Engineer: A glycine, with no side chain, sits in a helix among leucines at our binding site. The target is an anti-sigma factor antagonist from Gammaproteobacteria: MVESFFDKKTECLTIHVKGRFDYSCHKAFKEAFTAVSKVKFYEVNLADVSYLDSSALGMLLLLRDHAGEEKAQIRLVHVNSAVIDILKIANFHRLFDITE

The starting binder is a nanobody: QVQLQESGGGLVQPGGSLRLSCAASGFSLGLYFMSWVRQAPGEGREWVSYIDQLNGSTYYADSVKGRFTIARDNVKNTLYLLMDSLKSDDTAVYYCARSYFLIFGEDWEDDIDVWGQGTQVTVSS

This is the structural model for those sequences.
Amino acid sequence: MVESFFDKKTECLTIHVKGRFDYSCHKAFKEAFTAVSKVKFYEVNLADVSYLDSSALGMLLLLRDHAGEEKAQIRLVHVNSAVIDILKIANFHRLFDITE
Amino acid sequence: QVQLQESGGGLVQPGGSLRLSCAASGFSLGLYFMSWVRQAPGEGREWVSYIDQLNGSTYYADSVKGRFTIARDNVKNTLYLLMDSLKSDDTAVYYCARSYFLIFGEDWEDDIDVWGQGTQVTVSS
């Protein structure tokens, strides 16, 4: 399940992924950020993710390319150790600002 | 600019070998799903092979399994297709392709984000 909230004051779009972060949520994930314009900061909340695979890596790349590639300001928050390990294996930890 | 450029195609006899190359520019190919797709004259596109970004796992269509090898060189930012034991049925334009996902089904082409220009492979005696 994918939920999102855009805070107009901070210009920050938060995308909250719950449960499986796999291909099954790709439409909702893509719609969460394509439906909102003039986003300055992106936050992806992974606190409630129980499973993550290579499709999730693809969704994060899609967001990064949408948000301006190297200029993108994307933070991955509430990332557990298993998810951090996956991101490191894929060398994705250098593409995002990762906390926790 | 994101671009893919194929090379290495040509005319070869049945049983021969070729190595196709695909130079990627504007992105690091190791971060994406990278595929080879071919289109024979008068036919639809056939997905031939892919290599994923997570662990480098590879997949081959049944029609080429055991004869073709996909490989990548992240230092040269280049994707390869090594083709052995070529048959006349392998005659096609071969495309390098980038995608964020790999989806099986009738709509798999819609997931291709970037296409190369293609390189002609002709297998004939």
């Amino acid at each position: 399940m994918v939920e999102s909230f855009f805070d107009k004051k901070t210009e920050c779009l938060t995308i909250h992924v719950k449960g499986r972060f796999d291909y099954s949520c790709h439409k909702a994930f893509k719609e969460a950020f394509t439906a909102v314009s003039k986003v300055k900061f992106y936050e992806v909340n992974l606190a409630d993710v129980s499973y993550l695979d290579s499709s999730a890596l693809g969704m994060l790349l899609l967001l990064r390319d949408h948000a301006g590639e190297e200029k993108a300001q994307i933070r991955l928050v509430h990332v557990n150790s298993a998810v951090i390990d996956i991101l490191k294996i894929a060398n994705f930890h250098r593409l995002f600002d990762i906390t926790e | 600019q994101v671009q893919l450029q194929e090379s290495g195609g040509g005319l070869v006899q049945p049983g021969g070998s070729l190595r196709l190359s695909c130079a990627a520019s504007g992105f690091s190919l190791g971060l994406y799903f990278m595929s080879w797709v071919r289109q024979a004259p008068g036919e639809g596109r056939e997905w031939v092979s892919y290599i994923d970004q997570l662990n480098g796992s590879t997949y081959y269509a049944d029609s080429v399994k055991g004869r073709f090898t996909i490989a990548r060189d992240n230092v040269k930012n280049t994707l390869y297709l090594l083709m052995d034991s070529l048959k006349s049925d392998d005659t096609a334009v071969y495309y390098c392709a980038r995608s964020y996902f790999l989806i099986f089904g009738e709509d798999w082409e819609d997931d291709i984000d970037v296409w190369g220009q293609g390189t002609q492979v002709t297998v004939s005696s």

How are its substitutions judged?

Analyst: All structures and binding effects are computed, with a model rating each interface, and none is measured. Each round modifies the best nanobody so far, the incumbent, and is compared with it. Numbering is sequential along each chain.

Engineer: We begin with F101R in CDR3. What happens?

Analyst: F101 rests against target Y23, S55, G58 and M59. With arginine, predicted affinity falls sharply, and no reliable pose emerges. A charge probably suits this largely nonpolar patch poorly.

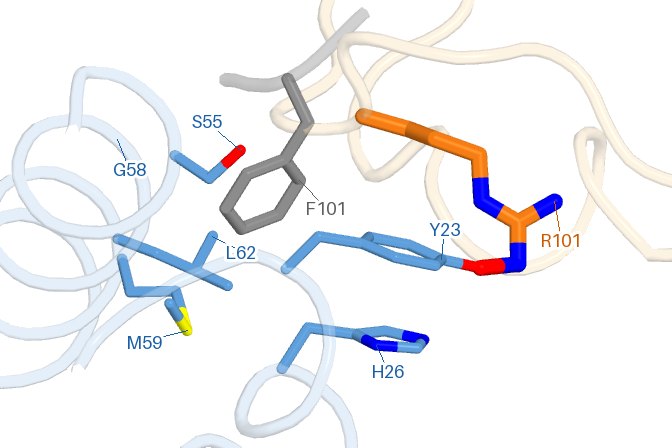
F101R beside target Y23, G58 and M59, with the old side chain gray, the new one orange and target residues blue. Only one of the repeated predictions is pictured each time, with dashes for its possible hydrogen bonds; the text counts only contacts that most of the models share.

Engineer: What about Y100F/F101I?

Analyst: Alongside F101, Y100 covers target G58, L61 and L62 and hydrogen-bonds to D65. The pair is expected to hurt badly, leaving the binding mode uncertain. Losing either the hydroxyl at 100 or the ring at 101 could be responsible.

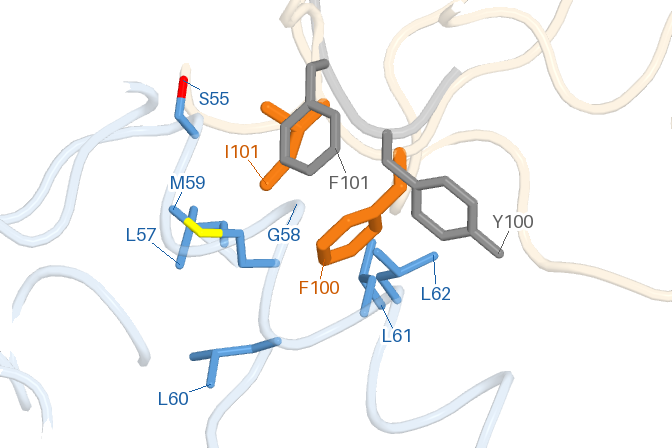
Y100F/F101I laid onto the earlier pose, near target G58, M59 and L62.

Engineer: And L31Y/Q53N/G105D?

Analyst: L31 in CDR1 contacts target F92 and L95, Q53 in CDR2 grazes target S54, L57 and G58, and G105 in CDR3 has no stable partner. Predicted affinity rises, making this the incumbent. Y31 additionally reaches target N91, N53 hydrogen-bonds to the backbone of target S54, and binder L54 picks up target I89. The broader ring and shorter amide plausibly fit better, though no substitution can be credited alone.

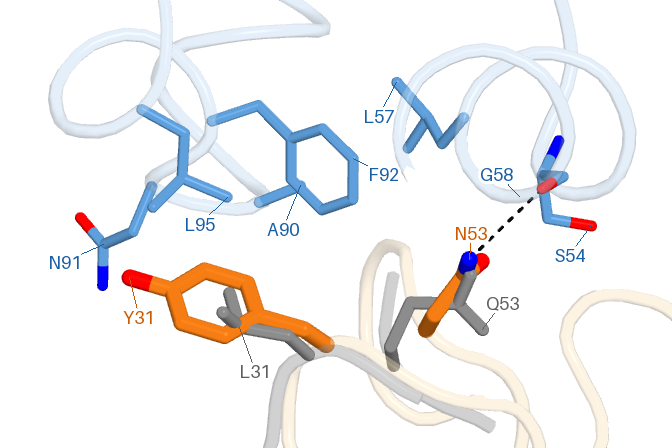
L31Y and Q53N with target S54, N91, F92 and L95.

Engineer: How does N55G/L102F fare?

Analyst: N55 in CDR2 only brushes target I89, and L102 in CDR3 makes no lasting contact. The variant outperforms the incumbent in silico and replaces it. Neither new residue steadily touches the target, so their contacts don't explain the gain.

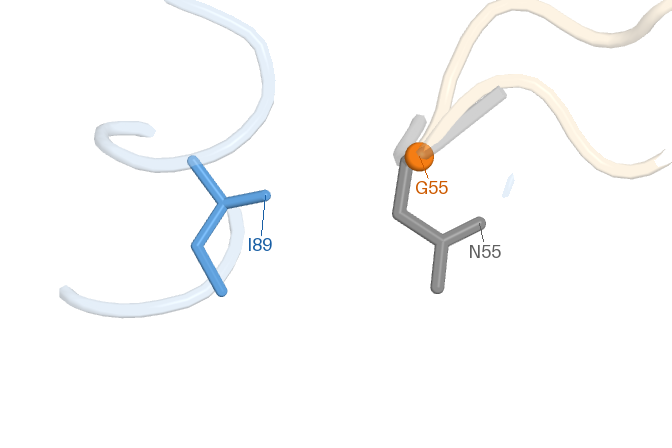
N55G near target I89.

Engineer: Next is Y31H/F33W/N53Y.

Analyst: Y31 now meets target L61, N91, F92 and L95, while F33 and N53 sit against target S54. Predicted affinity decreases steeply, and the nanobody cannot be placed with confidence. Larger rings may crowd that serine, and the asparagine's hydrogen bond is presumably lost.

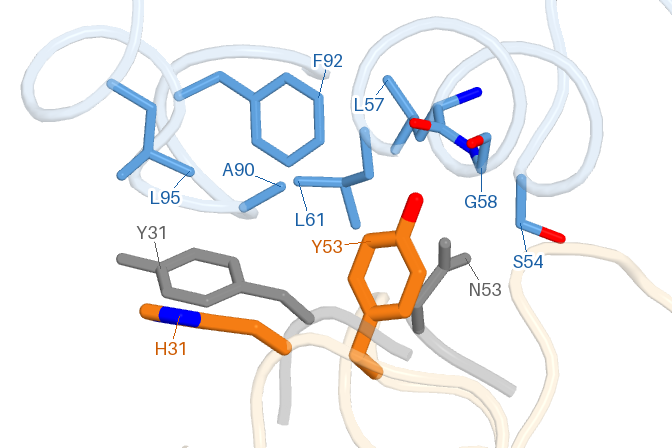
N53Y and Y31H with target S54, L57, F92 and L95.

Engineer: What does Y31F/Y100K/F101V do?

Analyst: It alters the ring beside target F92 and removes both rings over target G58. This underperforms greatly in silico, with no dependable pose. Flat rings can lie close against a helix where glycine leaves room, and lysine and valine are probably poor replacements.

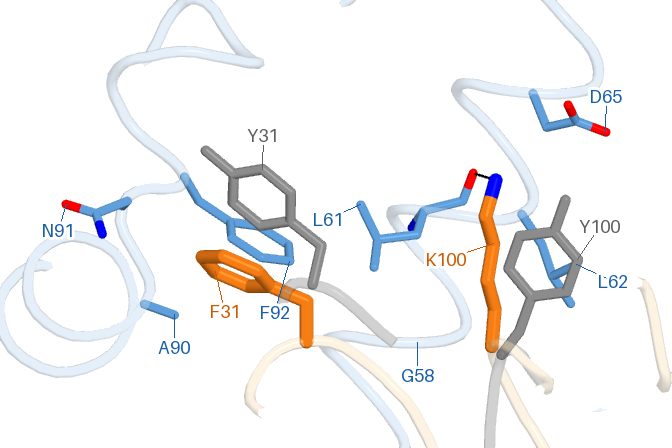
Y100K and Y31F with target G58, L62, D65 and F92.

Engineer: And N53V/R98N?

Analyst: N53 bonds to the backbone of target S54, and R98 in CDR3 skims target D65. Predicted affinity falls a long way. V53 only grazes target S54 and L57, and N98 has no steady contact. Binder D52 and the L54 backbone gain hydrogen bonds to target S54, but binder Y32 loses its bond to target D65. Valine's side chain cannot hydrogen-bond, which may let the loops shift, though R98N could also contribute.

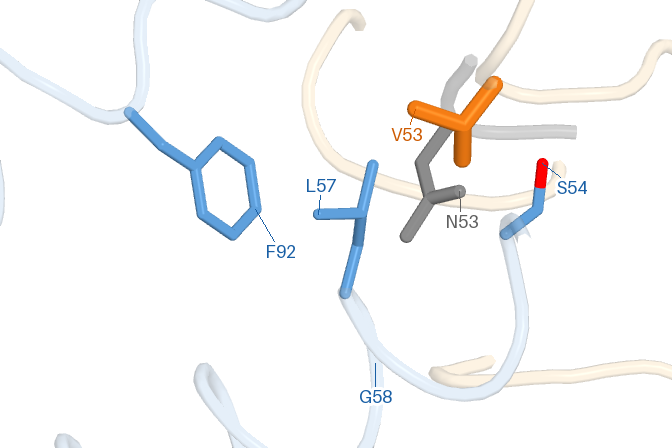
N53V beside target S54 and L57.

Engineer: What comes of Y31V/L54I/I103T?

Analyst: Y31 covers the patch around target F92, L54 nestles against target S54, L57, I86 and I89, and I103 touches target Y23. Together the substitutions are expected to hurt severely. No trustworthy pose remains to explain why, although valine may be too short to replace the tyrosine.

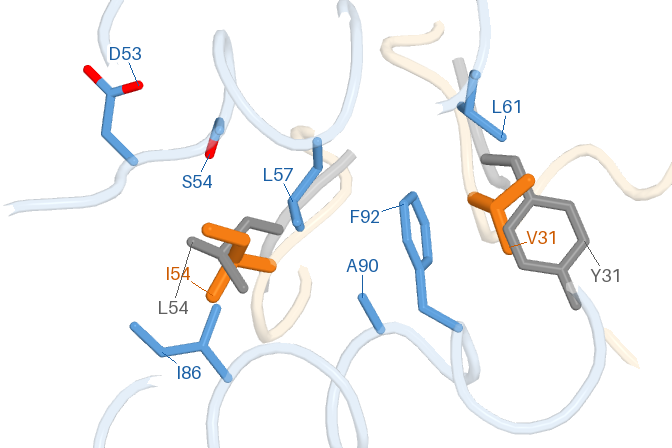
L54I and Y31V with target S54, L57, I86 and F92.

Engineer: What about I103E alone?

Analyst: I103 leans on target Y23. With glutamate, predicted affinity increases, and the substitution is carried forward. E103 keeps that contact, binder D111 joins it against target Y23, and binder F101 gains target L62. Glutamate's methylenes can touch the ring while its charge stays solvated, perhaps letting CDR3 settle better.

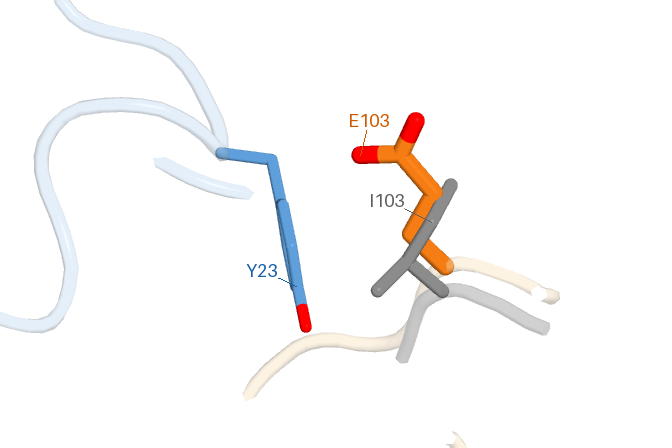
I103E beside target Y23.

Engineer: Then D52E/L54I/E103V?

Analyst: D52 touches target S54, L54 reaches target I86 and I89, and E103 meets target Y23. Predicted affinity falls. E52 scarcely reaches the serine, I54 trades target I86 for A90, and V103 still contacts the tyrosine. Valine may undo the previous gain by restoring a branched hydrophobe, but CDR2 changes too.

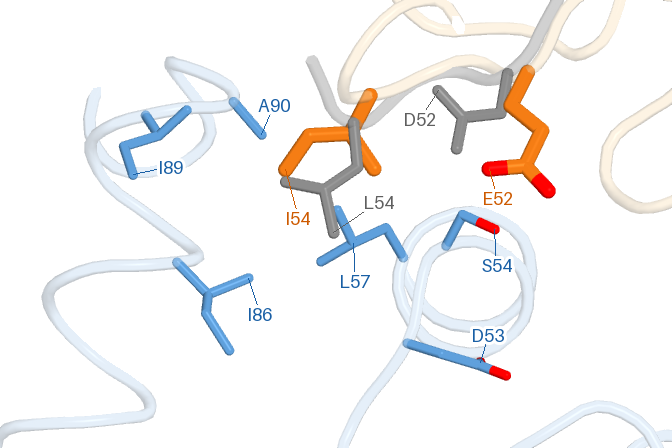
L54I and D52E with target S54, I86, I89 and A90.

Engineer: How about F102I/E103R?

Analyst: F102 brushes target Y23, which E103 contacts more fully. The pair underperforms by a wide margin in silico. I102 has no stable contact, R103 hardly reaches the tyrosine, and binder N53 loses its backbone bond to target S54. Reversing a charge in this acidic loop may disturb the wider fit.

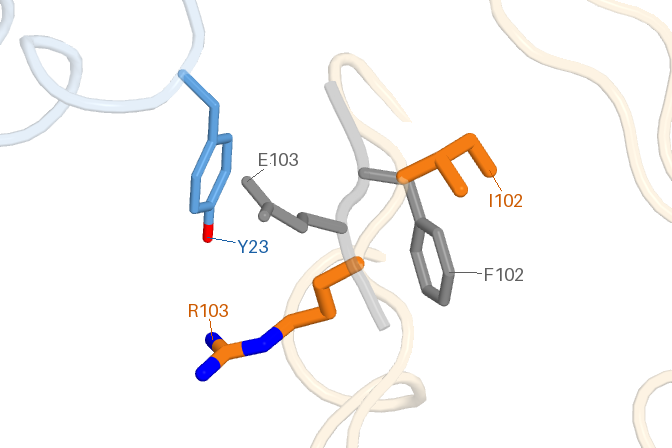
E103R and F102I near target Y23.

Engineer: What happens with D52Y/F101E?

Analyst: D52 adjoins target S54, and F101 now lies among target Y23, H26, S55, M59 and L62. Predicted affinity decreases drastically, without a credible pose. As with arginine, burying a charge at 101 is probably costly, and tyrosine at 52 may add crowding.

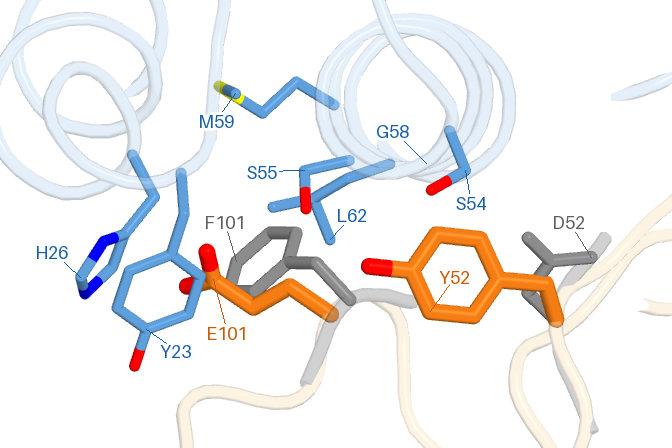
D52Y/F101E laid onto the earlier pose, near target Y23, S54 and M59.

Engineer: And Y31M/D111W?

Analyst: Y31 contacts target N91, F92 and L95, while D111 in CDR3 hydrogen-bonds to target Y23. This is expected to hurt considerably. M31 loses target N91, and W111 touches target Y23 and H26 without the hydrogen bond. Binder F101 also loses target L62. The added bulk apparently cannot make up for these losses.

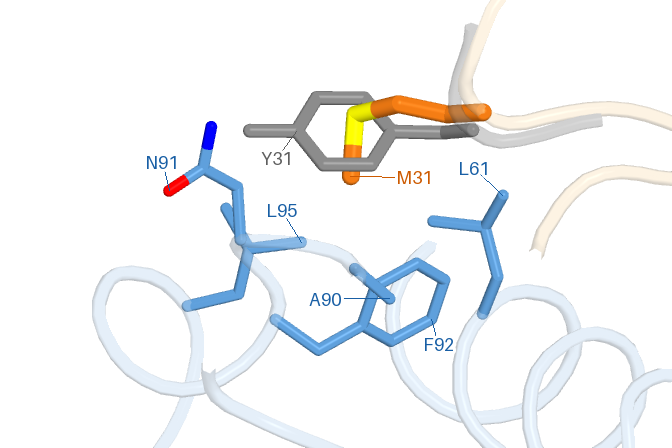
Y31M with target N91, F92 and L95.

Engineer: What does Y32R/G55W give?

Analyst: Y32 in CDR1 lies on target L61 and hydrogen-bonds to D65, while G55 grazes target I89. Predicted affinity falls heavily. R32 forms a salt bridge with target D65 but lacks the leucine contact, and W55 merely brushes target S54. Binder Y31 also slips off target N91 and L95. Charge pairing may not repay the lost packing, though tryptophan could also distort CDR2.

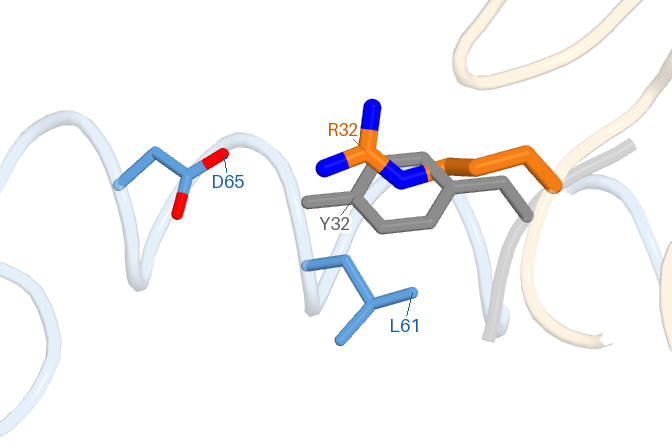
Y32R beside target L61 and D65.

Engineer: Next, F33T/D52N/E103V.

Analyst: F33 in CDR1 covers target S54 and S55, D52 shares the former, and E103 meets target Y23. In silico, the variant underperforms badly. N52 and V103 keep their partners, but T33 loses steady contact, and binder N53 gives up its hydrogen bond. The phenylalanine may help seat CDR2, although its effect isn't isolated.

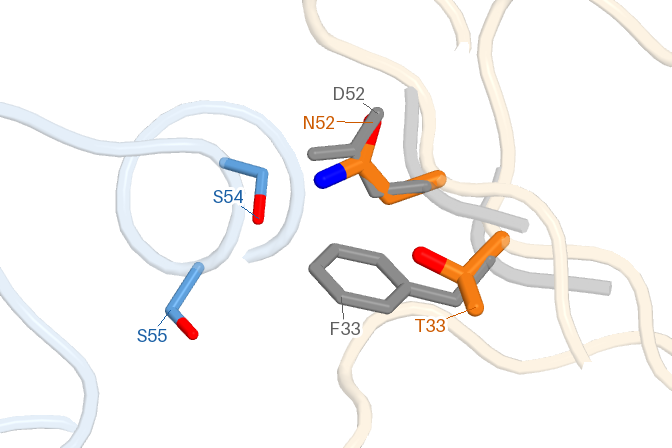
F33T and D52N with target S54 and S55.

Engineer: How does Y31I/Y100F do?

Analyst: Y31 spans target N91, F92 and L95, and Y100 lies over target G58 while bonding to D65. Predicted affinity decreases sharply, and the pose is unresolved. Both variants containing Y100F fare poorly, suggesting that the hydroxyl matters, but each carries another substitution.

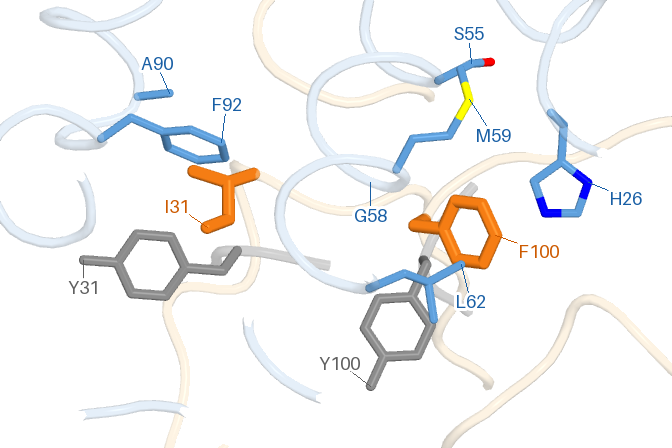
Y100F and Y31I with target G58, L62 and F92.

Engineer: And Y31F/F33A/I112F?

Analyst: Y31 sits by target F92, F33 covers target S54 and S55, and I112 in CDR3 has no regular partner. The combination is expected to hurt greatly. F31 retains the tyrosine's contacts, while neither A33 nor F112 steadily engages the target. Removing the ring at 33 is a plausible cause, echoing the F33T round, though the other substitutions may contribute.

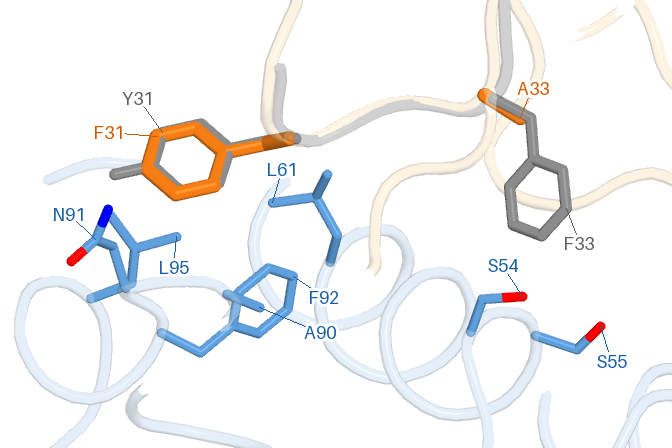
Y31F and F33A with target S54, S55, N91 and F92.

Engineer: Which design is best overall?

Analyst: The one carrying L31Y/Q53N/N55G/L102F/I103E/G105D, which far outperforms the start in silico and has a confidently predicted interface: QVQLQESGGGLVQPGGSLRLSCAASGFSLGYYFMSWVRQAPGEGREWVSYIDNLGGSTYYADSVKGRFTIARDNVKNTLYLLMDSLKSDDTAVYYCARSYFFEFDEDWEDDIDVWGQGTQVTVSS

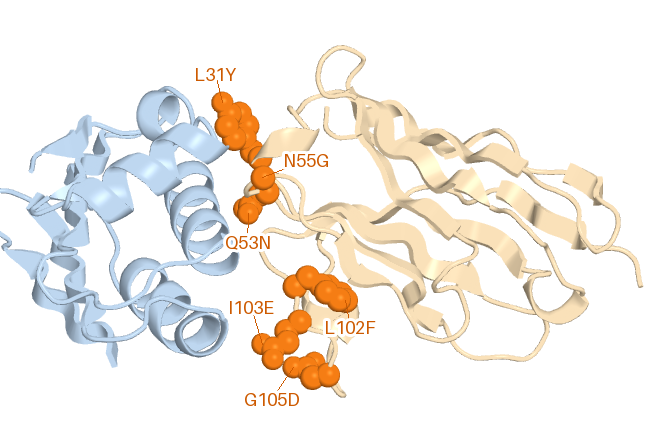
The whole final complex, target pale blue and binder pale orange, with side chains that differ from the start as orange spheres.

Engineer: What does this target want from a binder?

Analyst: The predictions favor aromatic rings along the helix carrying target G58: phenylalanine at binder 101, and tyrosines at 32 and 100 that cover leucines and hydrogen-bond to target D65. They also favor tyrosine at 31 against target N91, F92 and L95. Around target S54, the preferred binder set is F33's ring, compact D52, hydrogen-bonding N53, and L54 reaching toward the target's isoleucines. Acidic E103 and D111 suit the surroundings of target Y23.

The predictions argue against charge at 101, small residues at 33, added bulk at 52 or 53, and giving up the hydrogen bonds. Only F101R and I103E are assessed alone, so the other preferences are inferred from combined substitutions and modelled contacts.